User: How can a small helical binder cover a patch of exposed leucine, proline and methionine while satisfying the backbone groups and charges around it? The target is a rhodanese-like domain protein from Magnetococcales, and the design is an 86-residue minibinder.

Target: MFEFDLRVDACGLLCPMPILKTDQAMASLSGGGKVQLLATDPGIERDLPAWCEINGHTLIALVKKGRTWTAIVEKGL

Starting design: VRRRRRERRALTLFRLFERSLRRTADRDPEQILEAFRFLAPIVARLGSRRLARKLKRAKKRLTKRRRGHREYVRIADARIRRVARR

Predicted complex (target, then binder):
């Protein structure tokens, strides 16, 4: 439903790898750019919001469907 | 004031990653080496020597369980050491 510019498939990877891959993807985006993150490590629920706060990104969505978390993160300015 | 804010963010980042790195080292040691390779640009961007040293210590502690992984350790360690030095 939410728009995004880049997709990061981190399913099967353990934290912090999903977050690190998202950070790398953010480097190619301007402020306001959006990354869709797919992850299966349950640690993402706690770690992704914290990482967004530290870096000034906006966590637009973080939802779980089955074993998969889908997140939309907007890059801060 | 800027130095204090940067150090606070670095400490918070270290706490976040140390917990997950420790769990990952136990469950999938190969991913721990990749994680440190991805951490190097973040460490450089934040410019915190304290963060770089804390991550260097964590890397050494978490990777000594894996025999035969010296090449991966050397690559990741070189990037972290570059930021940790003056």
């Amino acid at each position: 439903m939410f728009e995004f510019d880049l997709r990061v498939d981190a399913c099967g990877l353990l934290c912090p790898m999903p977050i690190l891959k998202t950070d790398q993807a953010m480097a190619s985006l301007s402020g306001g750019g959006k990354v869709q993150l797919l992850a299966t490590d349950p640690g993402i629920e706690r770690d992704l919001p914290a990482w967004c706060e530290i870096n000034g990104h906006t966590l637009i969505a973080l939802v779980k469907k089955g074993r998969t978390w889908t997140a939309i993160v907007e890059k801060g300015l | 004031v800027r130095r204090r804010r940067r150090e606070r963010r670095a400490l918070t980042l270290f706490r976040l990653f140390e917990r997950s790195l420790r769990r990952t080292a136990d469950r999938d040691p190969e991913q721990i080496l990749e994680a440190f390779r991805f951490l190097a640009p973040i460490v450089a961007r934040l410019g915190s020597r304290r963060l770089a040293r804390k991550l260097k210590r964590a890397k050494k502690r978490l990777t000594k369980r894996r025999r035969g992984h010296r090449e991966y350790v050397r690559i990741a360690d070189a990037r972290i050491r570059r930021v940790a030095r003056r």

Advisor: It has to combine nonpolar packing with well-placed polar partners, using the two helices that face the target. Every structure and verdict on binding here comes from computation, not from measurement. Each edit is compared with the template, meaning the best design so far.

User: Round 1 is p.Glu34Ala. What comes of shortening this side chain?

Advisor: Binder Glu34, on helix 2, rests against target Met17. The edit is predicted to be harmful, and the template stays. The variant has no reliable pose, so it is only an inference that alanine is too short to cover the methionine.

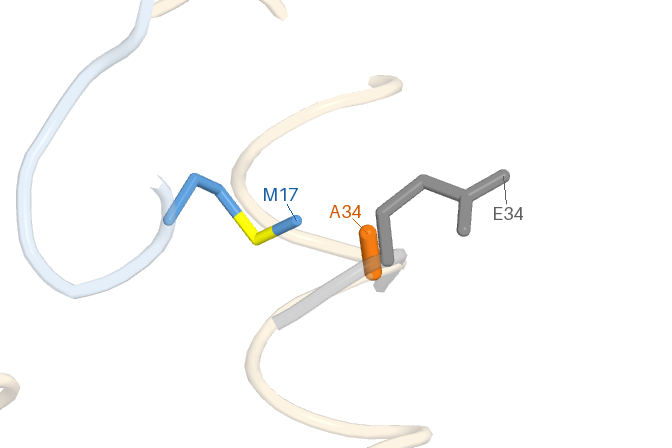
The p.Glu34Ala edit beside target Met17, with the old side chain gray, the new one orange and the target blue. Dashes in these pictures mark polar contacts in a single prediction; only those that persist from model to model count as bonds in the text.

User: What about p.Thr24Leu in round 2?

Advisor: Binder Thr24, on helix 1, touches target Leu14 and hydrogen-bonds to the backbone of target Cys15. Leucine is inferior by the score and is dropped. Its placement is uncertain, but losing the small, hydroxyl-bearing side chain plausibly costs that bond.

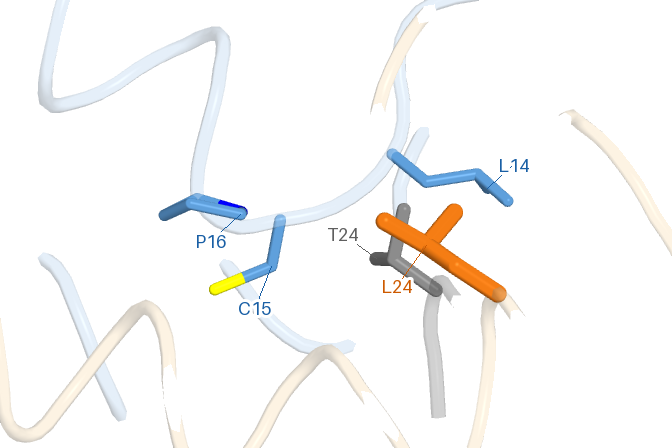
The p.Thr24Leu edit with target Leu14, Cys15 and Pro16.

User: And round 3, p.Phe17Leu?

Advisor: Binder Phe17, on helix 1, lies against target Pro16, Ile19 and Leu20. This edit is predicted to be harmful, so phenylalanine stays. No dependable pose emerges; in this arrangement, leucine may be too small to span all three residues.

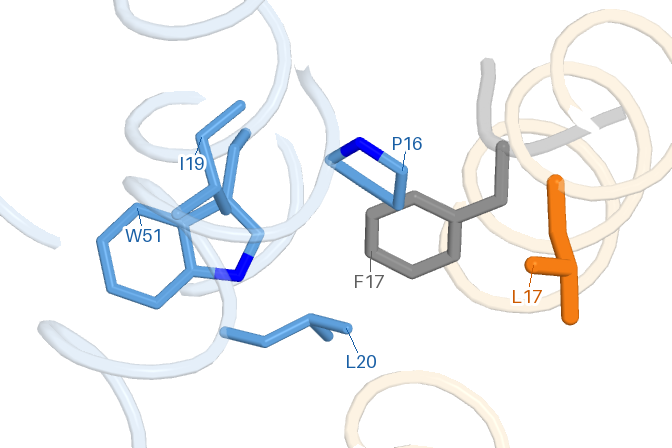
The p.Phe17Leu variant laid onto the earlier pose, with target Pro16, Ile19, Leu20 and Trp51.

User: Round 4 is p.Thr12Ser. What does removing a methyl group do?

Advisor: Binder Thr12, on helix 1, contacts target Ile54. Serine is superior by the score and enters the template. It keeps that contact and adds a hydrogen bond to target Asn55, and the pose shifts.

Binder Arg8 now reaches target Ile54, binder Arg9 forms a salt bridge with target Asp23, and binder Leu13 meets target Leu20. Meanwhile, binder Leu16 leaves target Trp51, and binder Phe17 loses its packing against target Pro16 and Ile19. The gain may reflect this resettling as much as the new bond.

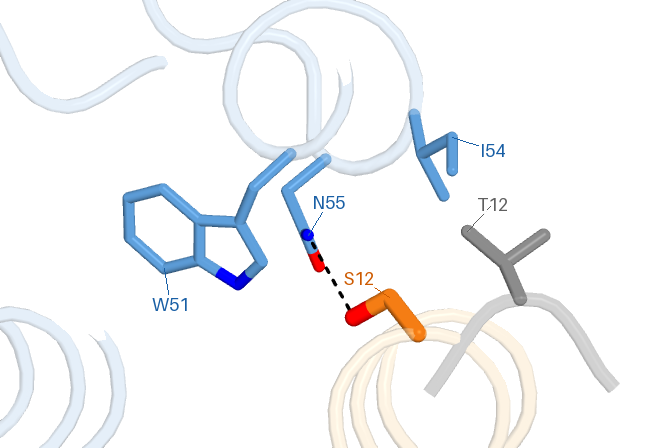
The p.Thr12Ser edit, with the old binder laid onto the new pose, near target Trp51, Ile54 and Asn55.

User: How does p.Phe17Ile fare in round 5?

Advisor: Binder Phe17 now only grazes target Pro16. Isoleucine is predicted to be very harmful and is discarded. There is no trustworthy pose, and so faint a contact does not explain the loss. Isoleucine's branch next to the backbone may fit this helical position poorly.

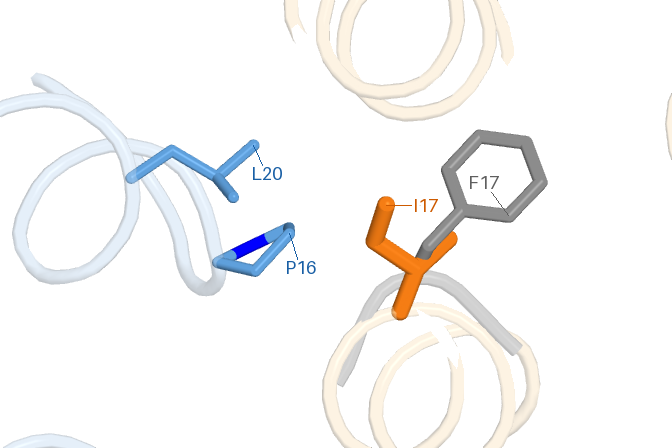
The p.Phe17Ile edit with target Pro16 and Leu20.

User: What happens with p.Leu16Arg in round 6?

Advisor: Binder Leu16, on helix 1, sits against target Ile19 and Asp47. Arginine is far inferior by the score, and the template stands. The variant cannot be placed with confidence. Burying a long, charged side chain probably costs more than the nearby aspartate can repay.

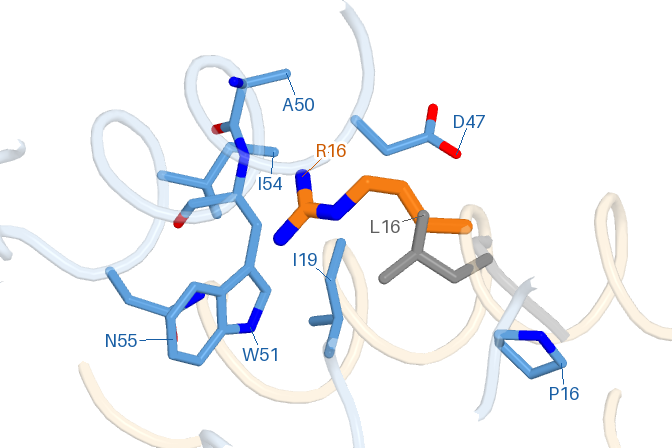
The p.Leu16Arg variant laid onto the earlier pose, among target residues including Ile19, Asp47, Ala50 and Trp51.

User: Round 7 is p.Phe38Tyr. What does adding a hydroxyl do?

Advisor: Binder Phe38, on helix 2, covers target Leu20 and Gln24. The edit is predicted to be helpful and is carried forward. Tyrosine keeps both contacts, adds packing against target Asp23, and hydrogen-bonds to that aspartate and to the backbone of target Gln24, although binder Arg8 slips off target Ile54. Tyrosine likely suits this boundary because its ring covers nonpolar surface while its tip finds polar partners.

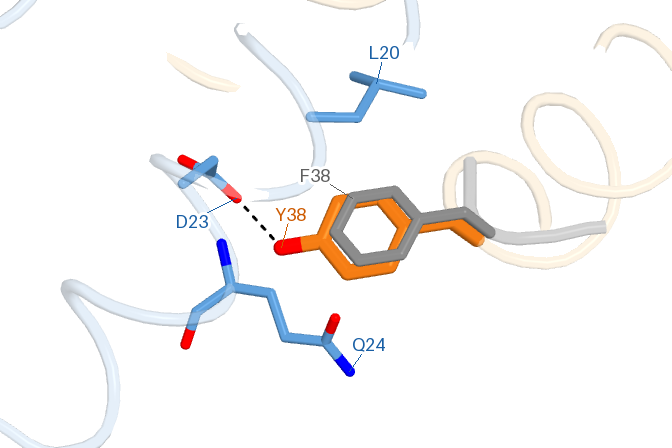
The p.Phe38Tyr edit with target Leu20, Asp23 and Gln24.

User: And p.Arg8Ser in round 8?

Advisor: Binder Arg8, on helix 1, just brushes target Ile54 and Asn55. The edit is predicted to be harmless but brings no gain, so it is not kept. Serine still skims target Ile54, while binder Ser20 loses contact with target Pro16. This arginine apparently contributes little.

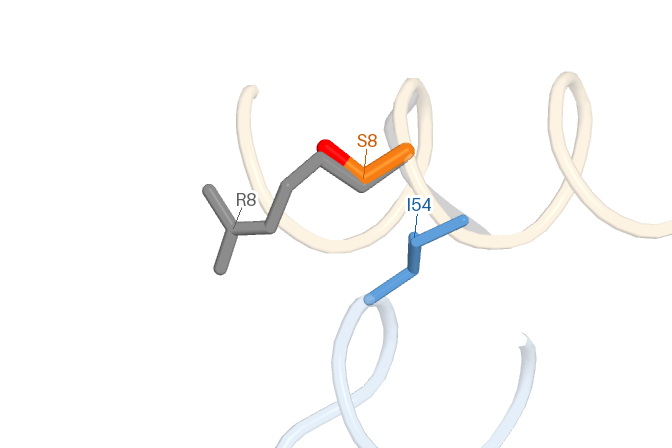
The p.Arg8Ser edit beside target Ile54.

User: What does round 9, p.Arg9Lys, show?

Advisor: Binder Arg9, on helix 1, makes the salt bridge to target Asp23. By the score, lysine is far inferior, and arginine stays. Lysine lies against target Asn55 and forms no bridge. Charge alone seems insufficient; the pairing may need arginine's longer reach and broad guanidinium group.

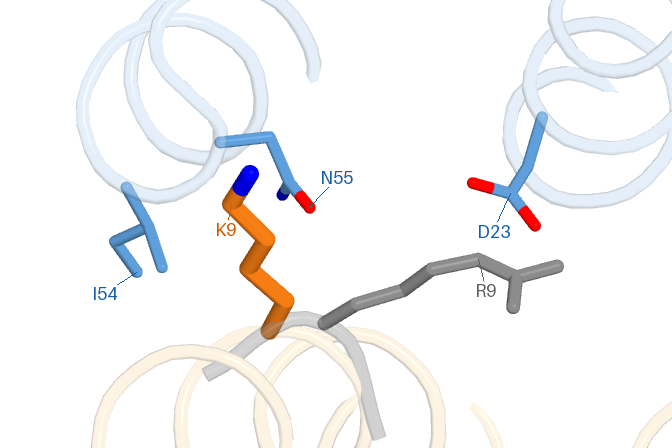
The p.Arg9Lys edit with target Asp23, Ile54 and Asn55.

User: How about p.Arg19Trp in round 10?

Advisor: Binder Arg19, on helix 1, forms a salt bridge with target Asp47. Tryptophan is predicted to be harmful and is set aside. It settles against target Cys15, and binder Arg8 gains a hydrogen bond to the backbone of target Ile54. These additions presumably fail to make up for the lost charge pair.

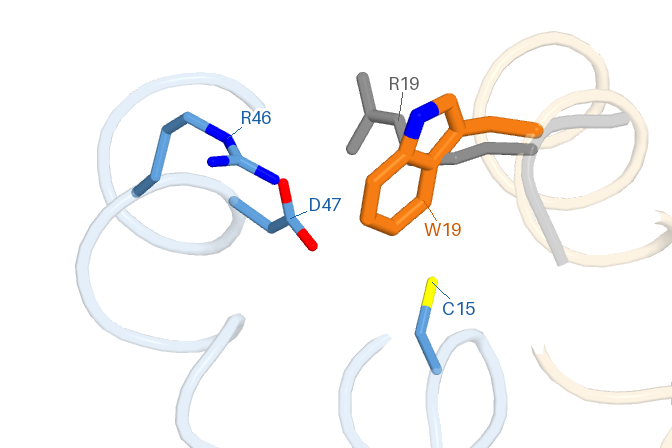
The p.Arg19Trp edit with target Cys15, Arg46 and Asp47.

User: Round 11 is p.Arg27Gln. What follows?

Advisor: Binder Arg27, on helix 1, leans on target Leu14. The variant is about level by the score, leaving the template unchanged. Glutamine touches the same leucine, while binder Ser20 loses contact with target Pro16. The side chain's carbon stem probably matters more here than its charge.

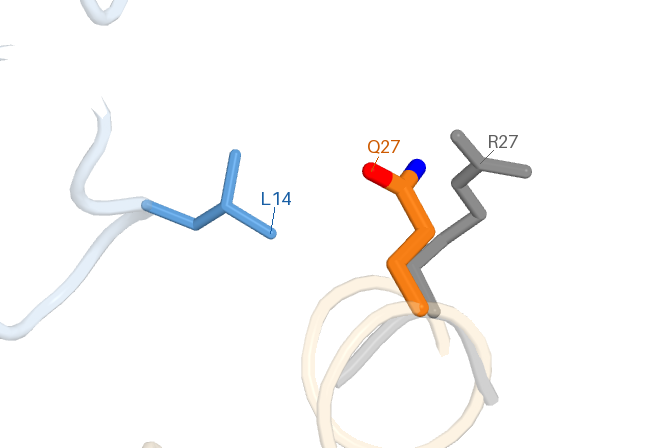
The p.Arg27Gln edit beside target Leu14.

User: What about p.Arg9Tyr in round 12?

Advisor: Binder Arg9 pairs with target Asp23 in the template. Replacing it with tyrosine is predicted to be very harmful, and the edit is dropped. No reliable pose results, but a neutral ring cannot form the salt bridge, so the cause may be the same as with lysine.

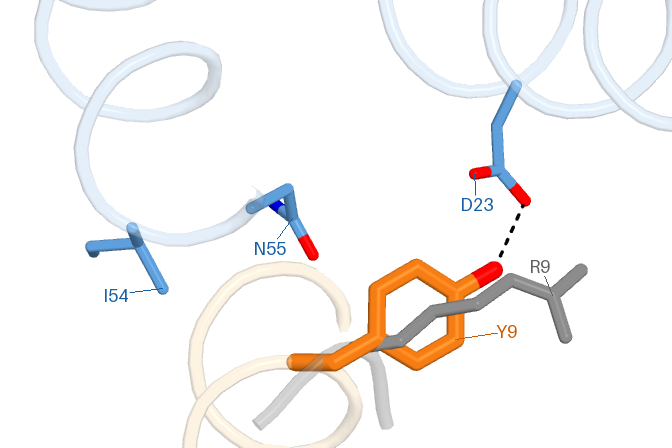
The p.Arg9Tyr edit with target Asp23, Ile54 and Asn55.

User: And round 13, p.Gln31Glu?

Advisor: Binder Gln31, on helix 2, contacts target Leu13 and Met17 and hydrogen-bonds to the backbone of target Leu14. Glutamate is inferior by the score and is not adopted. It hardly reaches those three residues. Binder Arg27 gains a hydrogen bond to the backbone of target Cys15, but binder Ser20 loses packing with target Cys15 and Pro16, as does binder Thr24 with target Leu14. A likely reason is that glutamine's amide can donate a hydrogen bond, whereas a carboxylate cannot and is costly to bury.

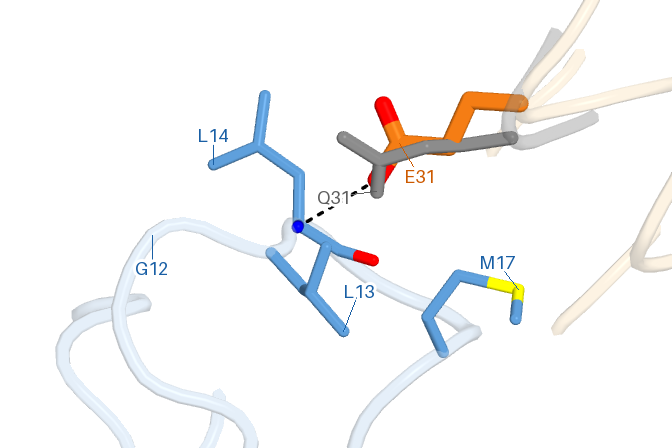
The p.Gln31Glu edit with target Gly12, Leu13, Leu14 and Met17.

User: Round 14 is p.Phe17Leu. How does it fare?

Advisor: Binder Phe17 has only a glancing contact with target Pro16. Leucine is predicted to be helpful and joins the template. It packs against that proline, while binder Ser20 trades its own contact there for a hydrogen bond to the backbone of target Cys15.

The same edit is inferior in round 3, where the ring has broader contacts to lose. The shifted pose probably explains the reversal, although the template also differs by binder Tyr38.

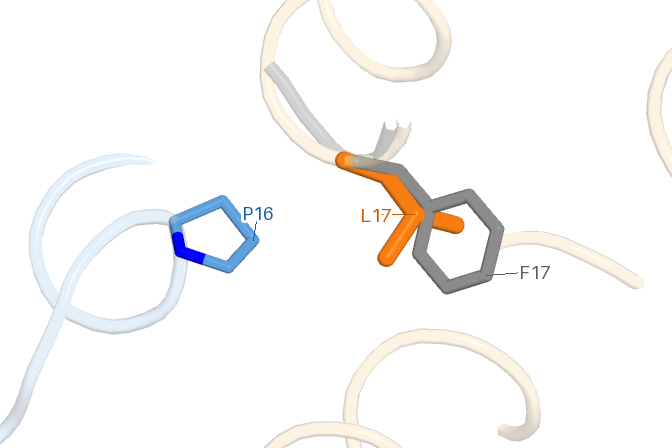
The p.Phe17Leu edit beside target Pro16.

User: What does p.Thr24Ile do in round 15?

Advisor: Binder Thr24 still touches target Leu14 and bonds to the backbone of target Cys15. Isoleucine is far inferior by the score, so threonine remains. The leucine contact survives, but the hydrogen bond disappears. Binder Arg9, Ser20 and Ala35 also lose packing against target Asp23, Cys15 and Pro16, respectively. Together with round 2, this suggests that nonpolar bulk cannot replace the hydroxyl.

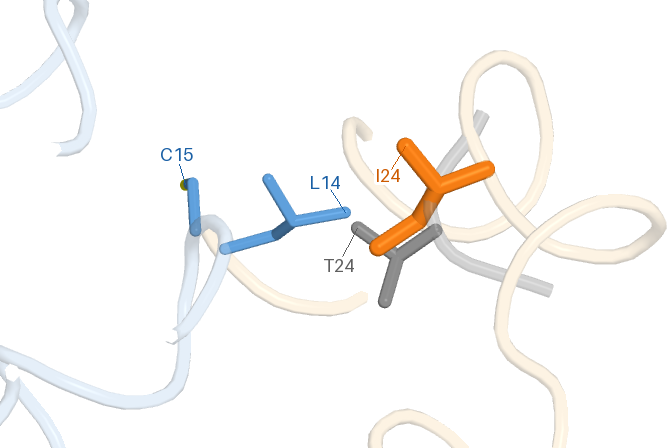
The p.Thr24Ile edit with target Leu14 and Cys15.

User: And p.Asp28Ser in round 16?

Advisor: Binder Asp28 lies in the loop between helices 1 and 2, with no persistent target contact. The edit is predicted to be very harmful and is discarded. Serine makes no lasting contact either, yet binder Thr24 loses both its packing with target Leu14 and its bond to target Cys15, and binder Ala35 leaves target Pro16. Direct contacts do not explain this; the aspartate may hold the turn that positions both helices.

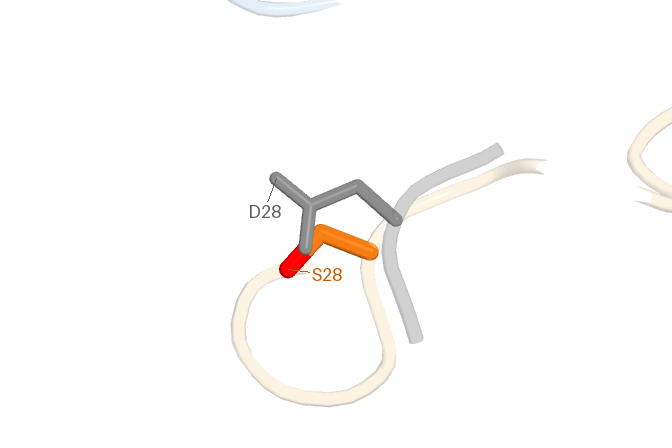
The p.Asp28Ser edit, with no target residue close enough to be drawn.

User: Which design is best overall?

Advisor: The one carrying p.Thr12Ser/p.Phe17Leu/p.Phe38Tyr. It is far superior to the start by the score, and its interface is predicted with confidence.

Final design: VRRRRRERRALSLFRLLERSLRRTADRDPEQILEAFRYLAPIVARLGSRRLARKLKRAKKRLTKRRRGHREYVRIADARIRRVARR

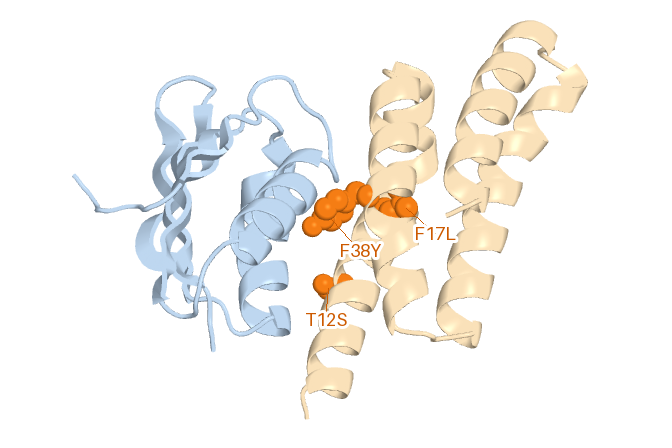
The whole final complex, with the target pale blue, the binder pale orange and the side chains that differ from the start as orange spheres.

User: What does this target want from a binder?

Advisor: The predictions favor a nonpolar center flanked by precise polar contacts. In the center, binder Leu13, Leu16, Leu17 and Ala35 together cover target Pro16, Ile19, Leu20 and Trp51. The preference for leucine at binder position 17 depends on the surrounding design.

The target backbone at Leu14 and Cys15 takes hydrogen bonds from neutral polar residues: binder Ser20, Thr24 and Gln31. Hydroxyl-bearing side chains are also favored at binder Ser12, facing target Asn55, and binder Tyr38, facing target Asp23 and Gln24. Binder Arg9, Arg19 and Glu34 form modelled salt bridges with target Asp23, Asp47 and Lys21, respectively, while binder positions 8 and 27 tolerate the neutral replacements tried.

On the binder, the predictions argue against arginine at 16, isoleucine at 17, nonpolar bulk at 24, glutamate at 31 and alanine at 34. They also favor keeping Arg19, leaving the loop's Asp28 in place, and retaining Arg9 even over lysine.